The target is subunit IIB of a PTS galactitol transporter from Chloroflexota, or possibly one domain of it. The site runs from its N-terminal segment across the edge of a sheet to a neighbouring helix, and takes in the C-terminal tail.

Target sequence: MYKVKIIVVCGSGVAMAMHAAFKLREALEKEKLYVHIDGTGNNELASRIGSYDMVVSNAQVTVKTDKPVFSAIPLITGVGEKELLAQIVAKVKEIQEAKNGAK

Starting antibody Fv: VH: EVQLVESGGGLVKPGGSLKLSCAASGFTFSGFDMSWVRQSPEKRLEWVATILGTGGNTYYPDSVKGRFTISRDNAKNTLYLQMSSLRSDDTAIYYCTRELNLFPEDHYWGQGTILTVSS VL: DIVVTQSPKFMSTSAGDRVSITCKARQDLKEEMNWYQQKPGQSPKLLIYRASNRATGVPDRFTGSGSGTDFTLTISSVQSEDVADYFCQQDDWADTTFGAGTKLELK

The predicted pose of the binder on its target:
């Protein structure tokens, strides 16, 4: 089973990225999804993005990518969190199904 | 200081059962996925089971699926491996491992406990 | 099963030598390769994670490199305390797999 790789980016550093990442992990575990989640600062994303399947960020992502990008702001504020998590869960399932099927 | 201490290994006949335990300390146990990895007498390493931090989700390779059950008690900071229908090729050192958190440098292994399956 | 082929199986070298151990996969693992050191009578200890990052306390003579299908662990100047078995591990998939190991000895 493929582990979907998510990178959480926070413009103000690793601590806020960690908070958003913990909320995301909890929601994905409730959906019985086994994923890999890392946190990083915005300045490091360009060098790290190649190892990940999607980005969740509270800062503007300036790296050109065809990978899914979601706002982390609803995870931080709680406003719109449920809708965001539903979108992320759906995308994780889509990526995992495509990866497992291609193997 | 992170510590993982396995126990419950021993000598068992083929077809027998045994339950391993792993006592965890020095970290928030419920925040980490946990695994069992075994090492054969030939020193081959094989992943055996994973349980997610909530304890609701478990994963196994085909070699042990249906025979082994991983579980955890987050209140007791303890990981378990219930093994049944044991075979001679299950003979190994069994390690408790803490899976990677958000910072992979946190990957830890216990000292191991020895299971011998012999007739 | 994700097969990871590790070579060499055995390596006998002199102190101060540079040595390299390789792991190869049949499919793109990105950077999802870890390296472990196992000294006699001890459990495995993480050396390198995500292909190239040294774990805490690992000397800088240990270097991980590669991505995709080909991964290398290099010891730039072997010390006597480096006598051990070395293993790679892919964890790109939940069914994580290990290389068969490399035994490093000193002459």
């Amino acid at each position: 089973m493929y582990k979907v790789k998510i990178i959480v980016v926070c413009g103000s550093g690793v601590a806020m990225a960690m908070h958003a990442a913990f909320k995301l992990r909890e929601a994905l575990e409730k959906e019985k999804l086994y994923v890999h989640i890392d946190g990083t600062g915005n300045n490091e994303l360009a060098s790290r993005i190649g190892s990940y399947d999607m980005v969740v960020s509270n800062a503007q992502v300036t790296v050109k990518t065809d990978k899914p990008v979601f706002s982390a702001i609803p995870l931080i504020t709680g406003v719109g969190e449920k809708e965001l998590l539903a979108q992320i869960v759906a995308k994780v399932k889509e990526i995992q199904e495509a990866k497992n099927g291609a193997k | 200081e992170v510590q993982l201490v396995e126990s419950g290994g021993g000598l068992v006949k083929p077809g027998g059962s045994l339950k391993l335990s792993c006592a965890a300390s020095g970290f928030t146990f419920s925040g980490f996925d946990m695994s069992w990895v075994r090492q054969s007498p030939e020193k081959r390493l094989e992943w055996v089971a994973t349980i997610l931090g909530t304890g609701g989700n478990t994963y196994y390779p085909d070699s042990v699926k249906g025979r082994f059950t991983i579980s955890r008690d987050n209140a007791k900071n303890t990981l378990y491996l219930q093994m049944s229908s044991l075979r001679s090729d299950d003979t190994a050192i069994y390690y408790c491992t803490r899976e990677l958190n958000l910072f992979p440098e946190d990957h830890y292994w216990g000292q191991g406990t020895i299971l011998t399956v012999s007739s | 099963d994700i097969v990871v082929t590790q070579s060499p199986k055995f390596m006998s070298t002199s102190a101060g030598d540079r040595v390299s151990i390789t792991c190869k996969a049949r499919q793109d693992l990105k950077e999802e390769m870890n390296w472990y050191q196992q000294k006699p009578g001890q459990s495995p200890k993480l050396l390198i994670y995500r292909a190239s990052n040294r774990a805490t306390g690992v000397p800088d003579r240990f270097t991980g490199s590669g991505s995709g299908t080909d991964f290398t662990l290099t010891i730039s100047s072997v010390q006597s305390e480096d006598v051990a078995d070395y293993f790679c591990q892919q964890d790109d998939w939940a069914d994580t797999t290990f290389g068969a190991g490399t035994k490093l000895e000193l002459k």

HC and LC mark the antibody's heavy and light chains, each numbered sequentially, and unprefixed residues belong to the target. All structures and binding effects here are computed by a model, not measured at the bench.

The first variant is HC L102→D, replacing a CDR-H3 leucine that lies against A21, F22 and I37. Predicted affinity is essentially unchanged. The aspartate only grazes D38, but HC F103 picks up A17 and D38, which may offset the lost hydrophobic contact. The starting design remains the current lead.

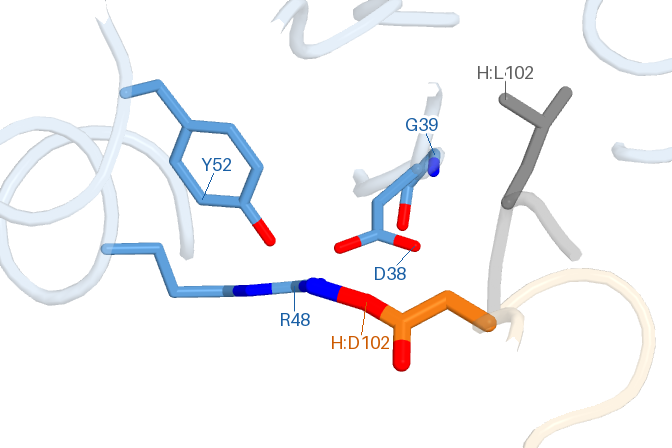
HC L102→D near D38 and G39, with the old binder overlaid on the new pose, the old side chain gray, the new one orange and target residues blue. Only one of the repeated predictions is pictured each time, with dashes for its possible hydrogen bonds; some don't hold up in repeat predictions, and the text doesn't count them.

HC L102→F, at the same spot, comes with LC D92→L in CDR-L3, where the aspartate forms a salt bridge with K5 and backbone hydrogen bonds to K3 and K5. This variant is predicted to bind far more tightly and becomes the current lead. HC F102 spreads over A17, M18, A21 and I37 through G39. LC L92 keeps the K3 backbone bond and nestles against Y2 and K5, while LC E32 takes over the salt bridge. Either mutation could be helping by burying more nonpolar surface.

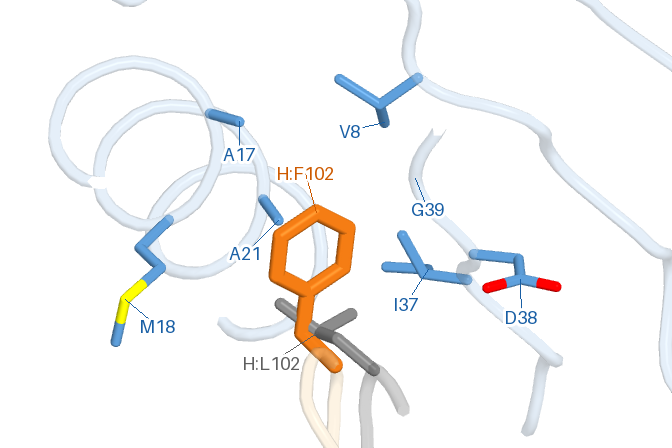
HC L102→F among A17, M18, A21 and I37.

HC D33→E lengthens a CDR-H1 acid that pairs with R25 but also sits near the like-charged E29. Predicted affinity holds steady, and the mutation is not kept. The glutamate touches and hydrogen-bonds to Y34 instead, apparently an even trade.

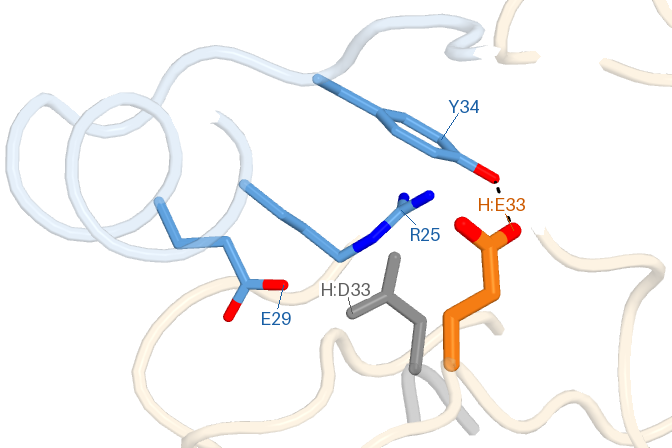
HC D33→E with R25, E29 and Y34.

LC W93→M replaces the CDR-L3 tryptophan that rests against M1, Y2 and K103. Predicted affinity falls steeply. Methionine still reaches M1 and Y2 but loses K103, suggesting that the broad ring is needed to span the target's two ends.

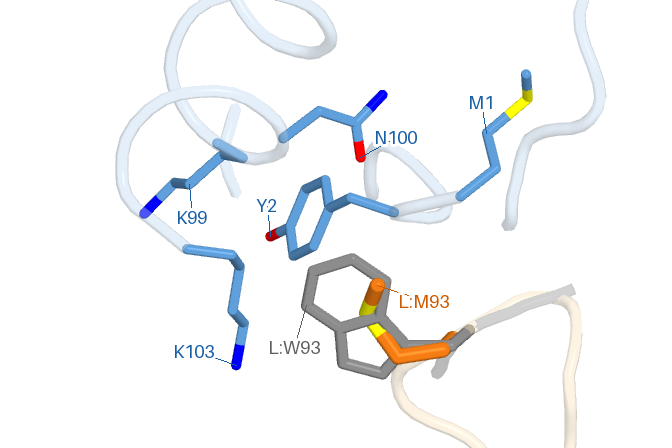
LC W93→M with M1, Y2 and K103.

LC W93→V puts a short, branched side chain in place of the same ring. It is predicted to bind much more weakly than the current lead. Valine touches only M1, so hydrophobic character without reach seems insufficient, and tryptophan stays.

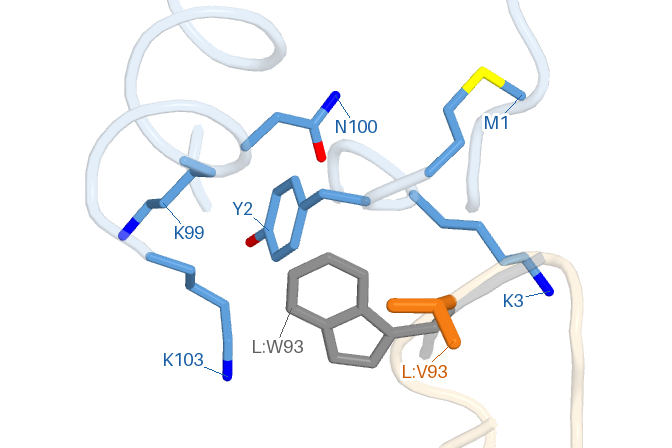
LC W93→V with M1, Y2 and K103.

In CDR-H3, HC N101→I changes an asparagine that just brushes R25. Predicted affinity falls, and the variant is dropped. Isoleucine finds no lasting partner on the target. The contacts explain little, though a β-branched residue might disturb the loop's shape.

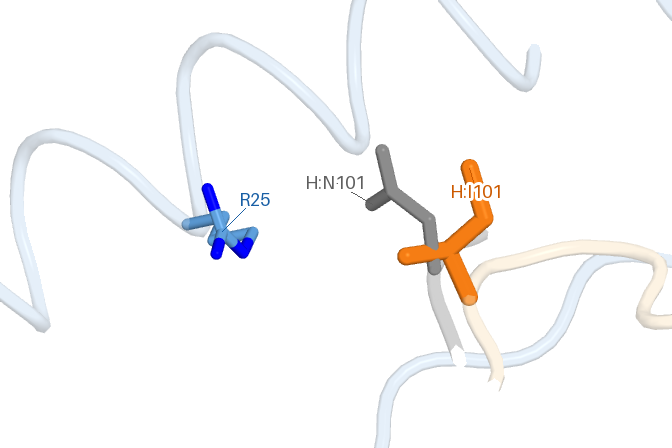
HC N101→I near R25.

HC G53→A adds a methyl group to a CDR-H2 glycine whose backbone hydrogen-bonds to E29. The model sees no real change in affinity, so glycine stays. Alanine hardly meets E29, but HC T54 and HC N57 now bond to it, probably making up the difference.

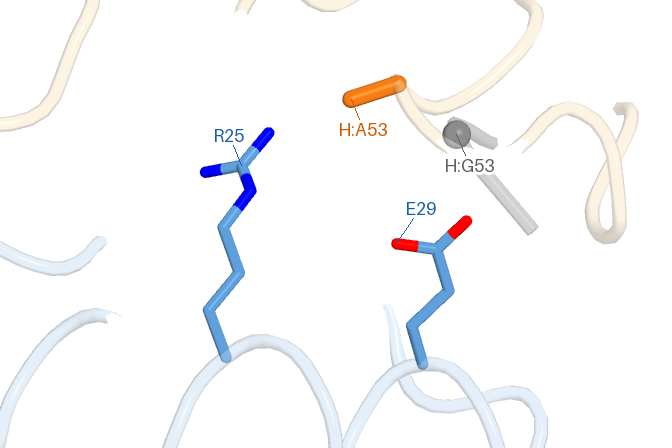
HC G53→A with R25 and E29.

LC K30→R alters a CDR-L1 lysine that leans on K5 and lies near the positive K99. The variant is predicted to bind more weakly and is set aside. Arginine gains hydrogen bonds to Y2 and the S51 backbone and a salt bridge with D53, yet its charge approaches both K67 and K99. Repulsion may outweigh the new bonds.

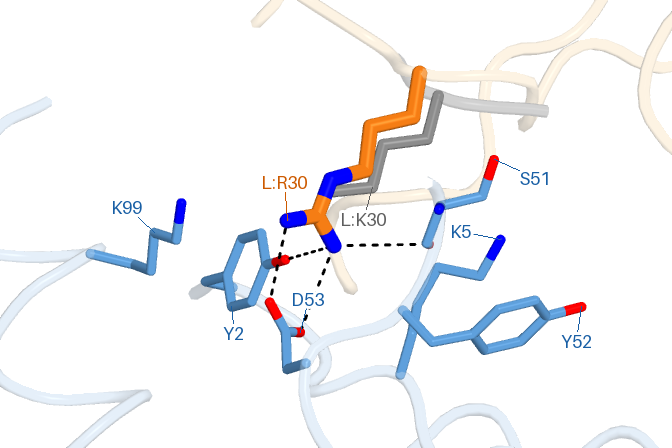
LC K30→R with Y2, S51, D53 and K99.

LC K30→N swaps that lysine, beside K5 and K99, for a short neutral amide. Predicted affinity rises, making this the current lead. Asparagine fits against K5 and S51, hydrogen-bonding to K5 and the S51 backbone. It likely helps by supplying polar partners without bringing positive charge into a lysine-rich patch.

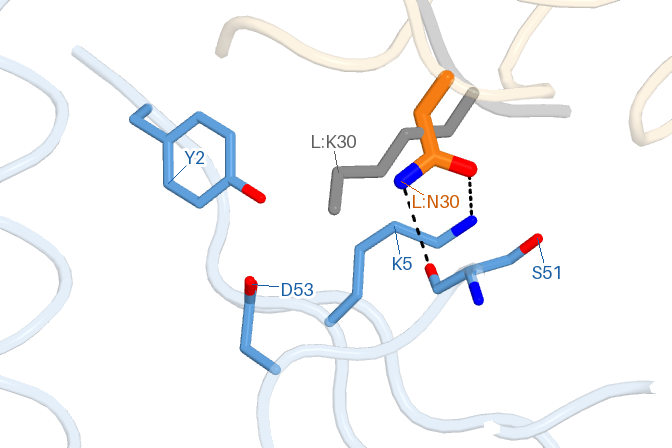
LC K30→N with K5 and S51.

LC N30→Y exchanges the amide bonded to K5 and S51 for an aromatic ring. Predicted affinity drops, so asparagine is retained. Tyrosine still touches both residues, but its hydrogen bonds go to D53 and K99, and LC E31 loses its salt bridge with K5. Neutrality alone is apparently not enough, and bulk may upset the arrangement around K5.

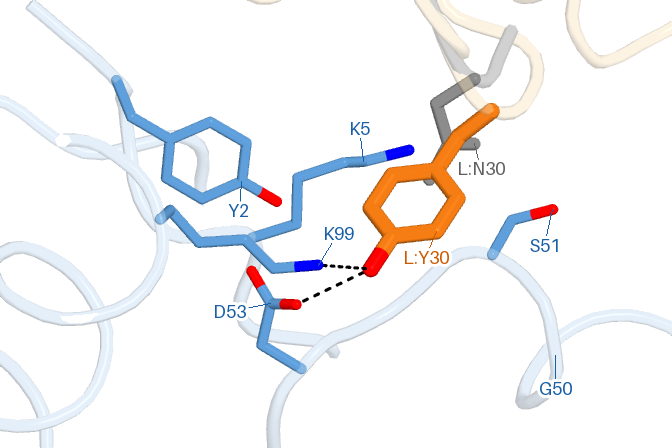
LC N30→Y with K5, S51, D53 and K99.

LC E31→D and LC W93→I come together. The glutamate pairs with K5 and touches S51, while the tryptophan in the current lead covers M1, Y2, N100 and K103. The pair is predicted to bind far more weakly and is not kept. LC D31 preserves the salt bridge and hydrogen-bonds to S51, whereas LC I93 loses N100 and K103. Earlier replacements of the tryptophan make its loss the likelier cause.

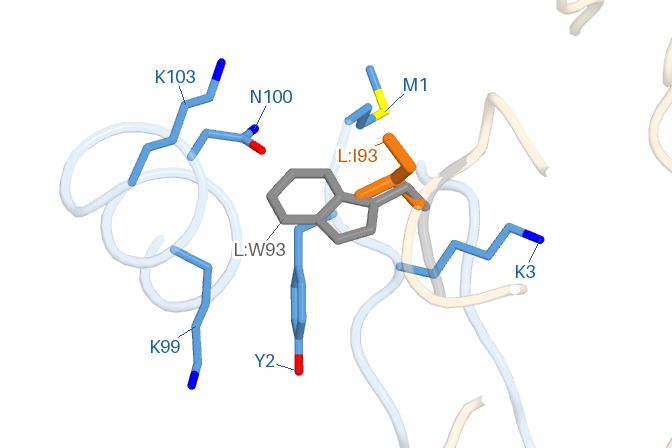
LC W93→I with M1, Y2, N100 and K103.

HC D33→H removes the acid lying between R25 and E29. Predicted affinity stays level, leaving the current lead in place. Histidine settles against R25 and Y34, and HC E99 steps in to pair with R25, so this position seems not to need a charge.

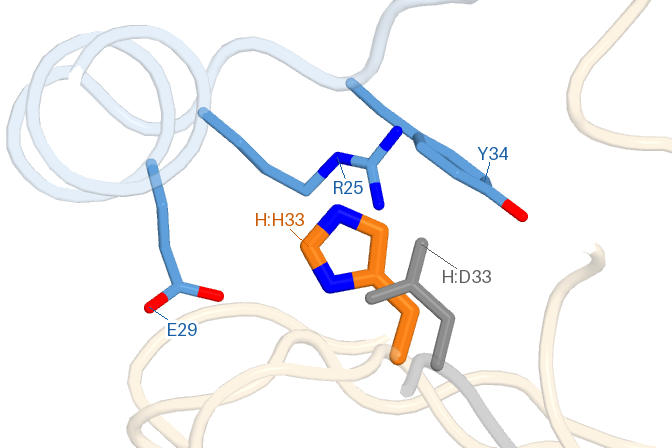
HC D33→H with R25, E29 and Y34.

The next variant combines LC N30→S, at the amide bonded to K5 and S51, with LC A94→W, at an alanine that touches M1, K3 and Y34 and shares a backbone bond with M1. Predicted affinity falls sharply, and neither mutation is carried forward. Serine keeps the K5 bond but loses S51. Tryptophan retains the alanine's contacts and adds L33 and a bond to the Y34 backbone. The lost S51 contact or crowding by the ring could be responsible, but the two cannot be separated.

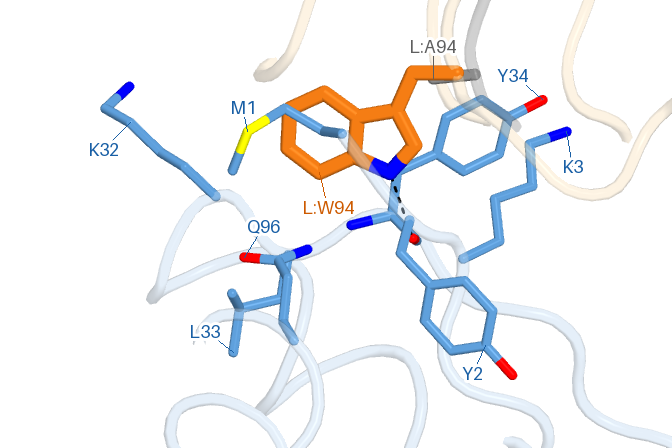
LC A94→W with M1, K3, L33 and Y34.

HC G53→A returns in the current lead, where the glycine only skims E29. Predicted affinity is again about the same, and glycine stays. Alanine makes equally faint contact, suggesting that the methyl group has little to engage.

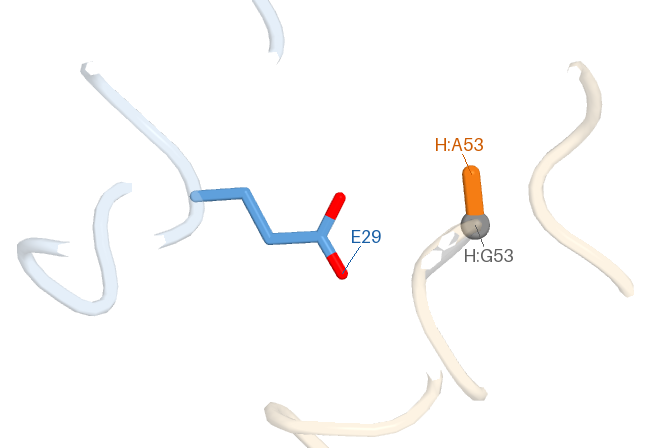
HC G53→A near E29.

HC F102→L restores the original leucine in place of the ring lying over A17, M18, A21 and I37 through G39. The variant is predicted to bind about as tightly, and phenylalanine is retained. Leucine covers just M18, A21 and I37, so the ring's extra reach appears dispensable. This points to LC D92→L as the main source of the earlier paired gain.

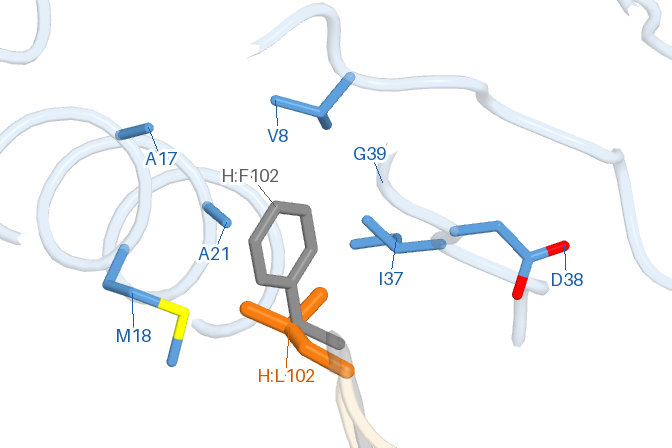
HC F102→L with M18, A21 and I37.

HC F102→M replaces the same ring, together with LC D91→S at an aspartate that pairs with K3, touches H36 and bonds to it through the backbone. Predicted affinity falls, and both are dropped. Methionine touches only A21, while serine keeps the H36 bond but gives up the salt bridge. Given the tolerance seen at HC 102, losing the K3 pairing is a plausible cause, though it is not isolated.

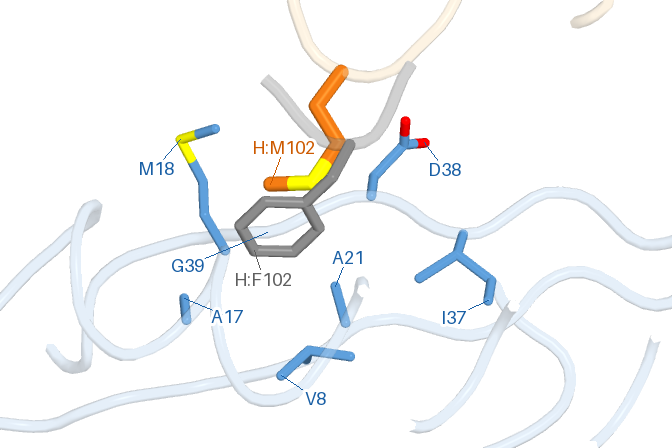
HC F102→M with A17, M18, A21 and I37.

LC L92→F enlarges the leucine that sits against Y2 and K5 and bonds to the K3 backbone. The result is a large fall in predicted affinity, so leucine stays. Phenylalanine keeps Y2 and the backbone bond but loses K5, and the CDR-H3 contacts shift too. A rigid ring may fit this space poorly enough to move the whole Fv.

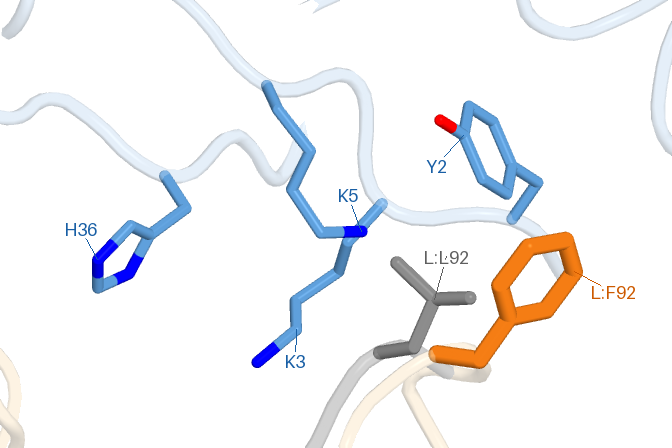
LC L92→F with Y2, K3 and K5.

LC E31→D, now on its own, shortens the acid that pairs with K5 and touches S51. The variant is predicted to bind more tightly and becomes the current lead. Aspartate keeps the salt bridge and lets go of S51, while LC N30 loses its bond to K5. Elsewhere, HC G55 and HC F102 gain backbone bonds to E29 and G39. The shorter side chain may hold K5 at less cost in flexibility or let the Fv seat better. The result also implicates LC W93→I in the earlier paired loss.

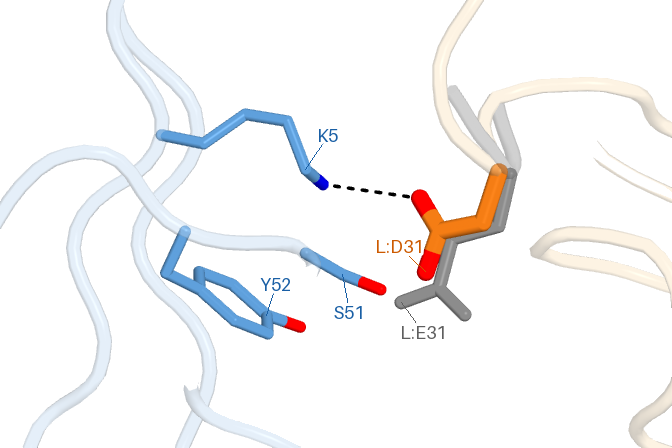
LC E31→D with K5, S51 and Y52.

The best design overall carries HC L102→F, LC K30→N, LC E31→D and LC D92→L. It is predicted to bind far more tightly than the starting Fv, and its modelled interface is confident.

Final sequence: VH: EVQLVESGGGLVKPGGSLKLSCAASGFTFSGFDMSWVRQSPEKRLEWVATILGTGGNTYYPDSVKGRFTISRDNAKNTLYLQMSSLRSDDTAIYYCTRELNFFPEDHYWGQGTILTVSS VL: DIVVTQSPKFMSTSAGDRVSITCKARQDLNDEMNWYQQKPGQSPKLLIYRASNRATGVPDRFTGSGSGTDFTLTISSVQSEDVADYFCQQDLWADTTFGAGTKLELK

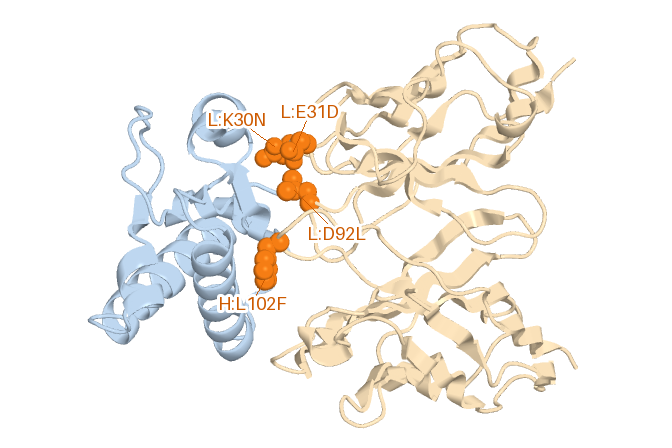
The final complex, with the target pale blue, the binder pale orange and the side chains that differ from the start as orange spheres.

The predictions favor a binder whose light chain grips the target's N-terminal segment. They call for tryptophan at LC 93 to span M1, Y2 and the C-terminal tail, and leucine at LC 92 against Y2 and K5. Around K5, they prefer a compact neutral amide at LC 30 and a short acid at LC 31, with LC E32 as another salt-bridge partner. An acid at LC 91 facing K3 and alanine at LC 94 look worth keeping, though each was changed only alongside another mutation.

On the heavy chain, CDR-H2 meets E29 and Y34 while CDR-H3 covers M18, A21 and I37. HC 33, HC 53 and HC 102 tolerate the single replacements tried, whereas HC 101 prefers asparagine to isoleucine. The predictions argue against smaller side chains at LC 93, phenylalanine at LC 92, and positive charge or bulk at LC 30, even when these bring new contacts.